Biochemist: The binder covers a surface of helices and strands on a bacterial virulence factor domain-containing protein.

The target sequence is MATYKILYWQEVPSQIRAEDGEDEITLPMPPKFMERIDQLATQRGLHGSDDYLAQWRWSDEEEREGSAQEVAEAVKAELESNCP

The starting design, a 65-residue minibinder, is SEYRRELARLFEDILNRVLRNLDLIKEYEDMVEIAKEGLEGFPKEDVELVAGVIYPRVMYKKSQQ

The predicted pose of the binder on its target:
Amino acid sequence: MATYKILYWQEVPSQIRAEDGEDEITLPMPPKFMERIDQLATQRGLHGSDDYLAQWRWSDEEEREGSAQEVAEAVKAELESNCP
Amino acid sequence: SEYRRELARLFEDILNRVLRNLDLIKEYEDMVEIAKEGLEGFPKEDVELVAGVIYPRVMYKKSQQ
Repeated sequence: MATYKILYWQEVPSQIRAEDGEDEITLPMPPKFMERIDQLATQRGLHGSDDYLAQWRWSDEEEREGSAQEVAEAVKAELESNCP
Repeated sequence: SEYRRELARLFEDILNRVLRNLDLIKEYEDMVEIAKEGLEGFPKEDVELVAGVIYPRVMYKKSQQ
């Protein structure tokens, strides 16, 4: 049993943090997600560091069966499948 | 706000320090420690946020080498 949370910029995920009793895993999303965040920040006029930082948030923690590694990879795959 | 502007300023300092020497960060906990140092007196939530924002960018940069 592991807990995990996702770091978002507005609607875009950037990384998954997962923990179990043994391991702590941080798994970044593929580079295209950071590129999308940069693109959206420009399009939405959020260029200043103050406004840009205000958009980052951690999701609530959730639980899922599996090791920290297995859960982080499963969550990453699900988030990738939602990306056009 | 003055609080958010100070946080943004410190974020830029931390980011620049790490980008100048990616070897400072071998794992996520290294990033947390550097963020703690740069955000002395800030709540744990801000430290965790800054570490979380910078760490994926560091790992991306390392992967390009």

How do they meet?

Structural biologist: Binder helix 1 lies against the target's helical S49, D50 and L53. Helix 2 meets target strand residues R17 and T26, and helix 3 runs from target W56 to P31. All structures and binding outcomes here are computed predictions, with nothing measured experimentally.

Biochemist: What do E48D, V53A and Y60F do in helix 3?

Structural biologist: The modelled interface improves, and this becomes the working design. F60 reaches target M34 and E35 as well as P31, which Y60 already touched. A53 keeps the contact with target W56, and position 48 stays peripheral. No single mutation can take the credit.

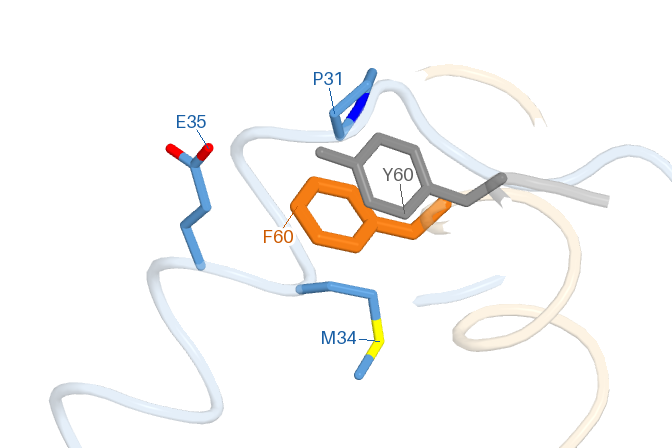
Y60F beside target P31, M34 and E35, with the old side chain gray, the new one orange and target residues blue. Each close-up shows one of several predicted models, with close polar atoms joined by dashes; a bond that most other predictions lack is treated as absent in the text.

Biochemist: And P56V, in the same helix?

Structural biologist: This variant is predicted to bind much more tightly, so V56 is carried forward. Proline touched target S14 and M34, whereas valine meets S14, Q15 and W56. Binder D48 also gains a backbone hydrogen bond with target W58. Proline lacks the amide hydrogen that helices use, so removing it may let helix 3 settle better.

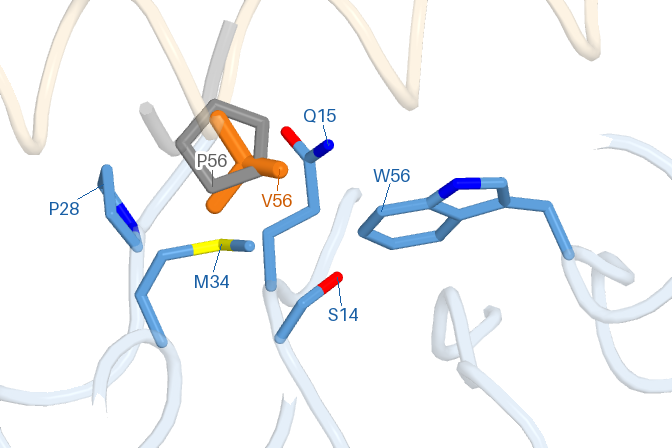
P56V with target S14, Q15, P28, M34 and W56.

Biochemist: What about A8V in helix 1?

Structural biologist: The modelled interface deteriorates sharply. Valine touches target S49 and D50 as alanine did, and binder R4 even gains a salt bridge to D50. The contacts don't explain the loss, though a branched side chain may suit this helical position poorly.

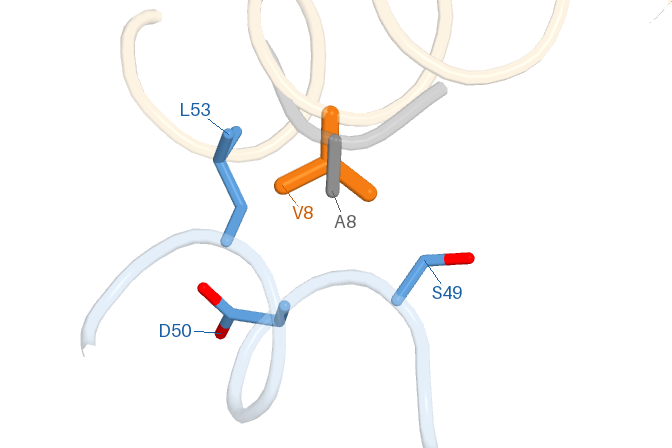
A8V with target S49, D50 and L53.

Biochemist: How do E27T, A53P and F60Y fare together?

Structural biologist: Predicted binding is much weaker. Loop position 27 has no lasting target contact either way, and Y60 adds a hydrogen bond to target E35. P53 touches target L7 as well as W56, but helix 1 loses contacts with target D50, Y52 and L53. I suspect the proline distorts helix 3.

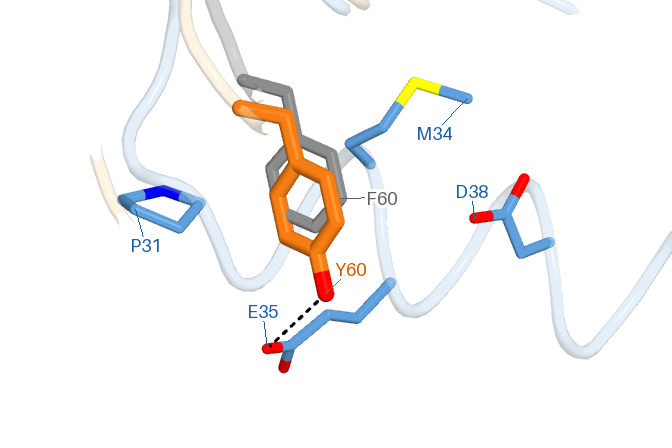
F60Y with target P31, M34, E35 and D38.

Biochemist: Suppose F60Y comes with F11M and Y28E?

Structural biologist: That variant is predicted to bind more weakly. In helix 1, M11 keeps target L53 but loses the ring's contact with Y52. In helix 2, E28 forms a salt bridge with target R17, where tyrosine lay against it, and Y60 again bonds to target E35. The polar gains may not repay the loss of aromatic surface.

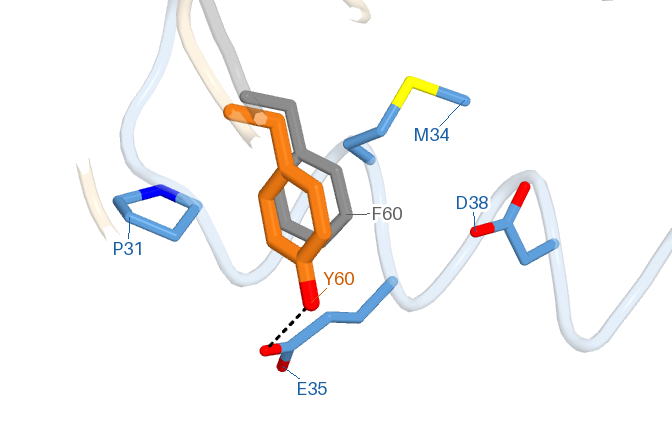
F60Y near target P31, M34, E35 and D38.

Biochemist: What happens with L7M, E12D and L49F?

Structural biologist: There is a large deterioration in the modelled interface. In helix 1, M7 only grazes target L53, where leucine rested, and the shorter D12 no longer holds target S49. In helix 3, F49 keeps target W56 but trades R57 for L53. Any of these could contribute.

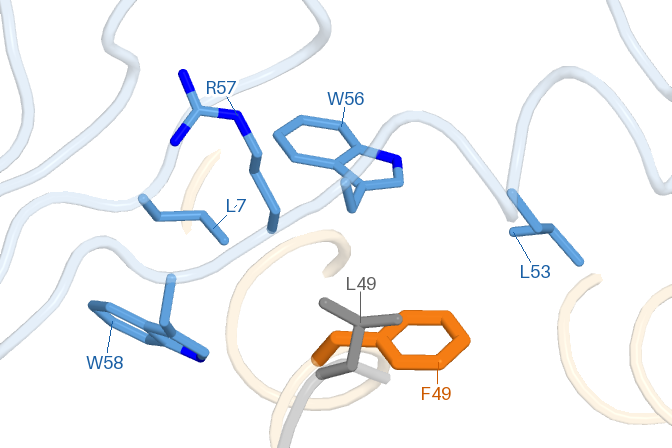
L49F with target L7, L53, W56, R57 and W58.

Biochemist: And Y55H, V56I and F60L, along helix 3?

Structural biologist: The design is predicted to bind far more weakly. H55 still meets target T26, but I56 gives up target Q15 and W56 for P28, and L60 falls short of target E35. Isoleucine may be too bulky for its place, though it isn't tested alone.

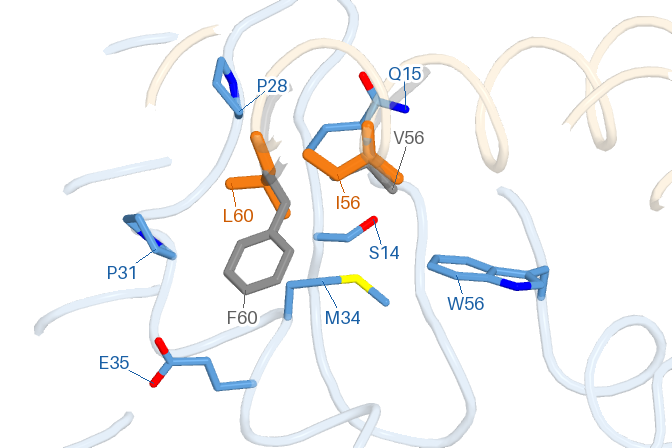
V56I and F60L with target S14, Q15, P28, P31, M34, E35 and W56.

Biochemist: What does V50K do by itself?

Structural biologist: The modelled interface deteriorates markedly. Either side chain at this helix 3 position only brushes target L53, yet binder L7 and F11 lose their contacts with target L53 and Y52, respectively. Binder D48 also loses its bond to target W58. Valine perhaps supports the binder's own fold in a way charged lysine cannot.

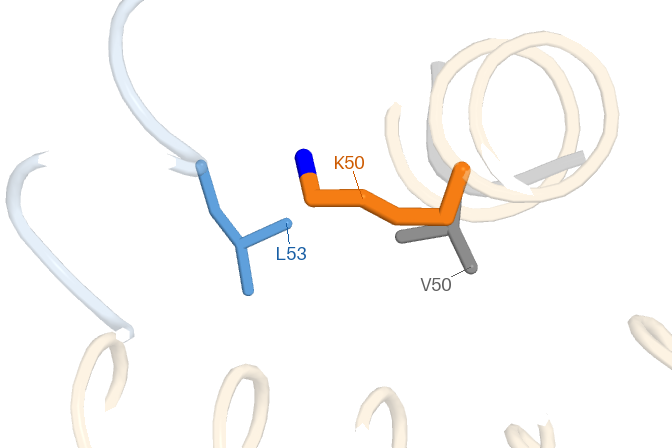
V50K beside target L53.

Biochemist: How about F11Y, Y28F and M59F?

Structural biologist: Much weaker binding is predicted. Y11 loses target Y52, and binder V56 loses target Q15. F28 retains target R17 and T26, while F59, in helix 3, retains target P28. The added hydroxyl at 11 may be unwelcome in a hydrophobic patch, but the other mutations could matter too.

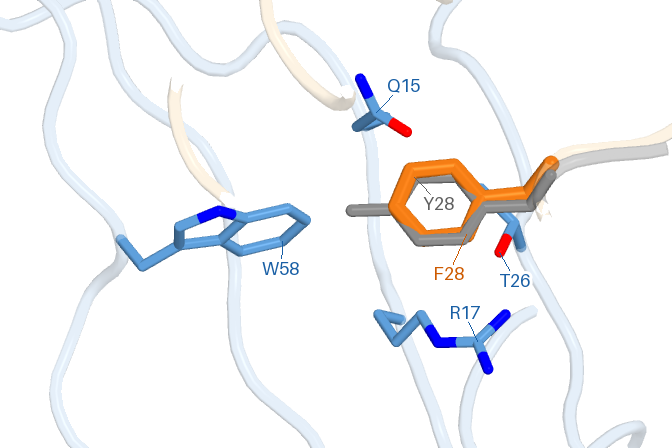
Y28F with target Q15, R17, T26 and W58.

Biochemist: What comes of D13R, A53V and F60Y?

Structural biologist: This variant is predicted to bind more tightly and becomes the working design. Y60 keeps the ring contacts and hydrogen-bonds to target E35, V53 rests against target W56, and binder V56 gains target M34. Position 13, in helix 1, has no persistent target contact before or after, so any effect is probably indirect. The same Y60 bond appeared in weaker variants, so it doesn't guarantee a gain.

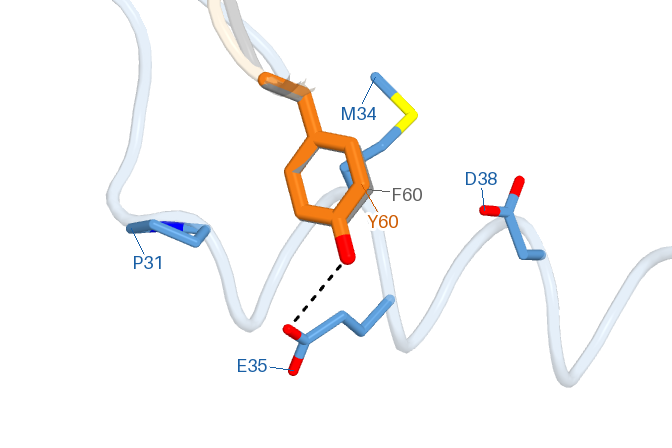
F60Y alongside target P31, M34, E35 and D38.

Biochemist: And Y60R alone?

Structural biologist: The modelled interface deteriorates greatly. Arginine keeps target M34 and forms a salt bridge with D38, but abandons P31 and E35. A ring lying against this target helix seems worth more than the charge pair.

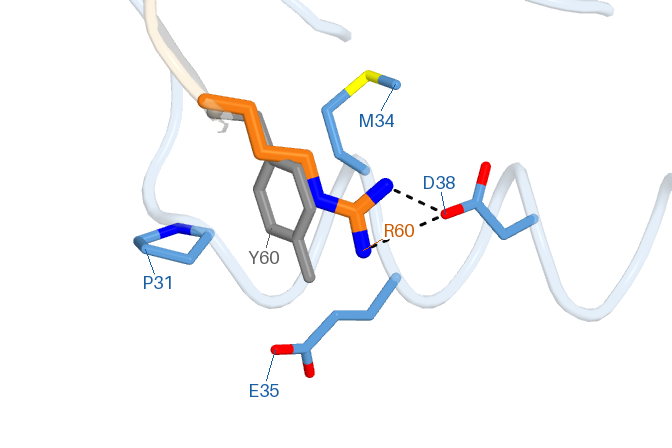
Y60R with target P31, M34, E35 and D38.

Biochemist: What about Y28N, G52E and V53A?

Structural biologist: Predicted binding weakens considerably, and the binder shifts position. N28 loses target R17 and T26. In helix 3, G52 made a backbone hydrogen bond with target Q15; E52 bonds to S14 and Q15 and presses against target L7 and W56. A53 adds target Y52. Alanine was tolerated there earlier, so I suspect crowding at 52 or the missing ring at 28.

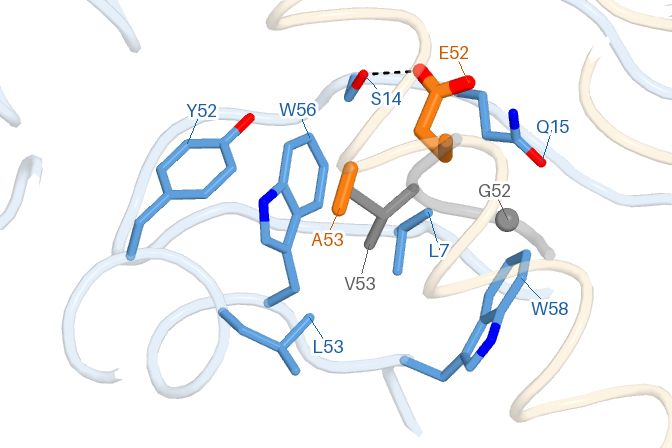
G52E and V53A with target L7, S14, Q15, Y52, L53, W56 and W58.

Biochemist: How do A8N, L49A and G52M turn out?

Structural biologist: The variant is predicted to bind far more weakly, with no reliable placement on the target, so its contacts can't be read. Positions 8 and 52 may lack room for larger residues, while alanine at 49 removes much of the side chain that met target W56 and R57.

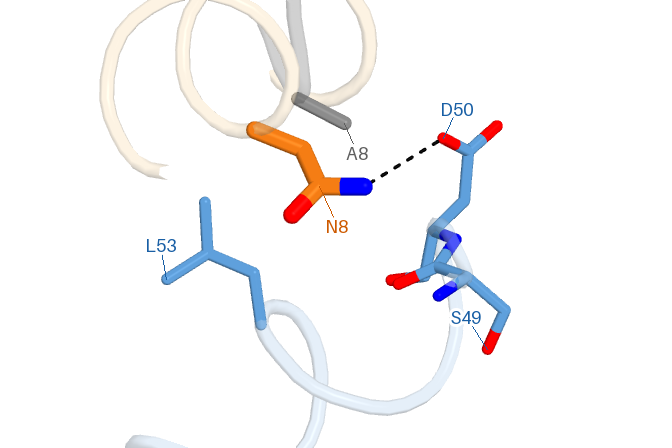
A8N with target S49, D50 and L53.

Biochemist: And F11M with Y28F and L49K?

Structural biologist: The modelled interface deteriorates. M11 again loses target Y52, while F28 adds target W58 to the tyrosine's partners. K49 stays against target W56 and hydrogen-bonds to the backbone of target L53 and W56, but loses R57. Those bonds may not offset the lost hydrophobic contact.

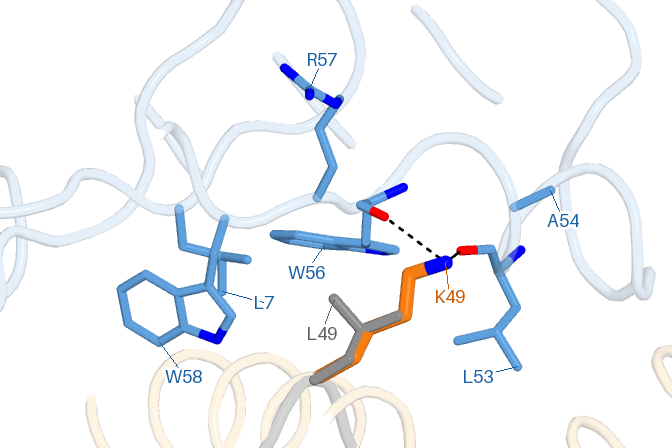
L49K with target L7, L53, A54, W56, R57 and W58.

Biochemist: What do R4E, F11I and E12V do in helix 1?

Structural biologist: They bring a steep fall in predicted binding. I11 loses target Y52, and V12 cannot make glutamate's hydrogen bond to target S49. R4 only skimmed target D50 and A54, and E4 makes no lasting contact, possibly repelled by D50. Binder L7 and A8 lose contacts too, suggesting the helix loosens.

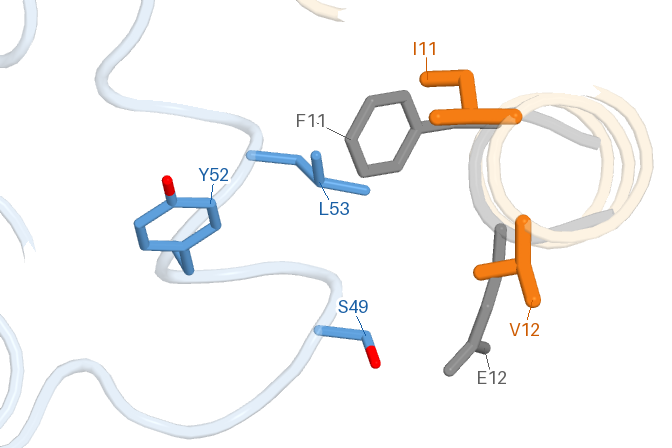
F11I and E12V with target S49, Y52 and L53.

Biochemist: What about V56A?

Structural biologist: Predicted binding is essentially unchanged, and the working design keeps valine. Alanine only lightly touches target L7, S14, Q15 and M34, and loses target W56. Meanwhile binder V53 gains target L7, and binder R57 forms a salt bridge with target D38. These may compensate, but the result suggests that P56V helped mainly by removing proline.

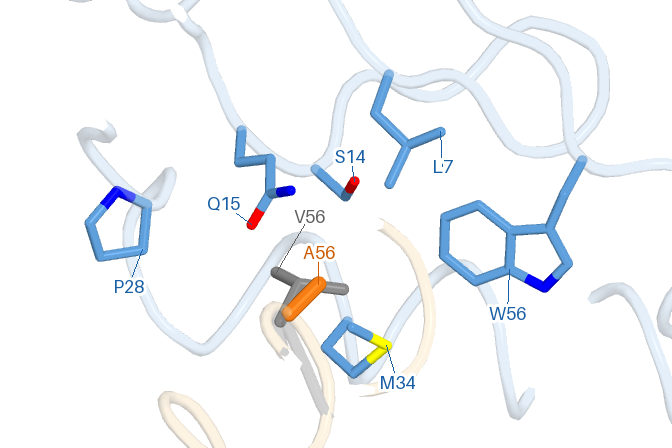
V56A with target L7, S14, Q15, P28, M34 and W56.

Biochemist: And D48S, V53E and R57V in helix 3?

Structural biologist: The modelled interface deteriorates substantially. S48 still hydrogen-bonds to target W58, and E53 adds a bond to target W56, but V57 scarcely reaches target M34, which arginine lay against. Helix 1 loses contacts with target D50, Y52 and L53. Placing a charge against the tryptophan may be costly, though that mutation isn't isolated.

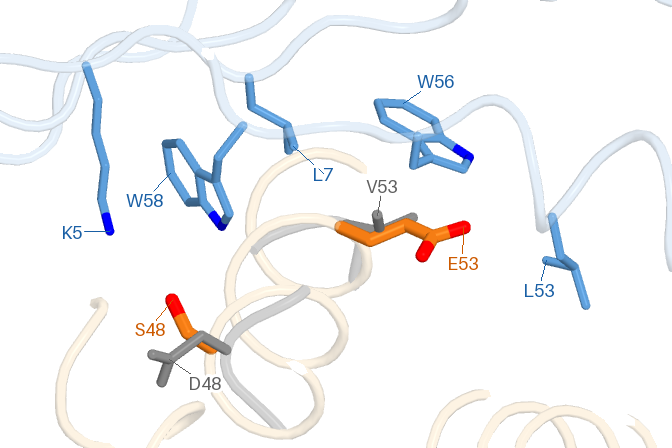
V53E and D48S with target K5, L7, L53, W56 and W58.

Biochemist: Which design comes out best overall?

Structural biologist: The working design, which differs from the start by D13R, E48D and P56V, since positions 53 and 60 return to their original residues. It is predicted to bind much more tightly than the start, with a confidently modelled interface.

Its sequence is SEYRRELARLFERILNRVLRNLDLIKEYEDMVEIAKEGLEGFPKEDVDLVAGVIYVRVMYKKSQQ

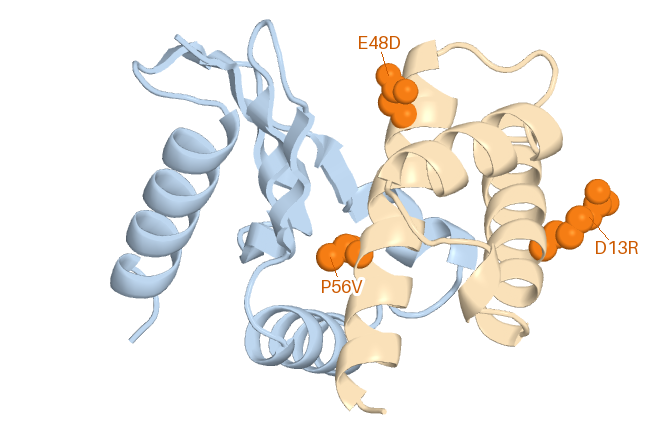
The final complex, with the target pale blue, the binder pale orange and side chains that differ from the start as orange spheres.

Biochemist: So what does this target want from a binder?

Structural biologist: In helix 1, the predictions favor leucine at 7 and phenylalanine at 11 against target Y52 and L53, with small alanine at 8 and glutamate at 12 beside target S49. In helix 2, they favor a ring at 28 over target R17 and T26, with binder E29 pairing with that arginine.

In helix 3, they favor leucine at 49 and valine or alanine at 53 against target W56, glycine at 52 beside target Q15, and valine or alanine at 56. An aromatic ring at 60 suits target P31, M34 and E35. Binder D48, Y55, R57 and M59 complete the surface, meeting target W58, T26, M34 and P28, respectively.

The predictions argue against proline within helix 3, extra bulk at 8 or 52, lysine at 50, and trading hydrophobic contact for a salt bridge. Many of these preferences rest on combined mutations, so the firmest are the isolated ones, at 8, 50, 56 and 60.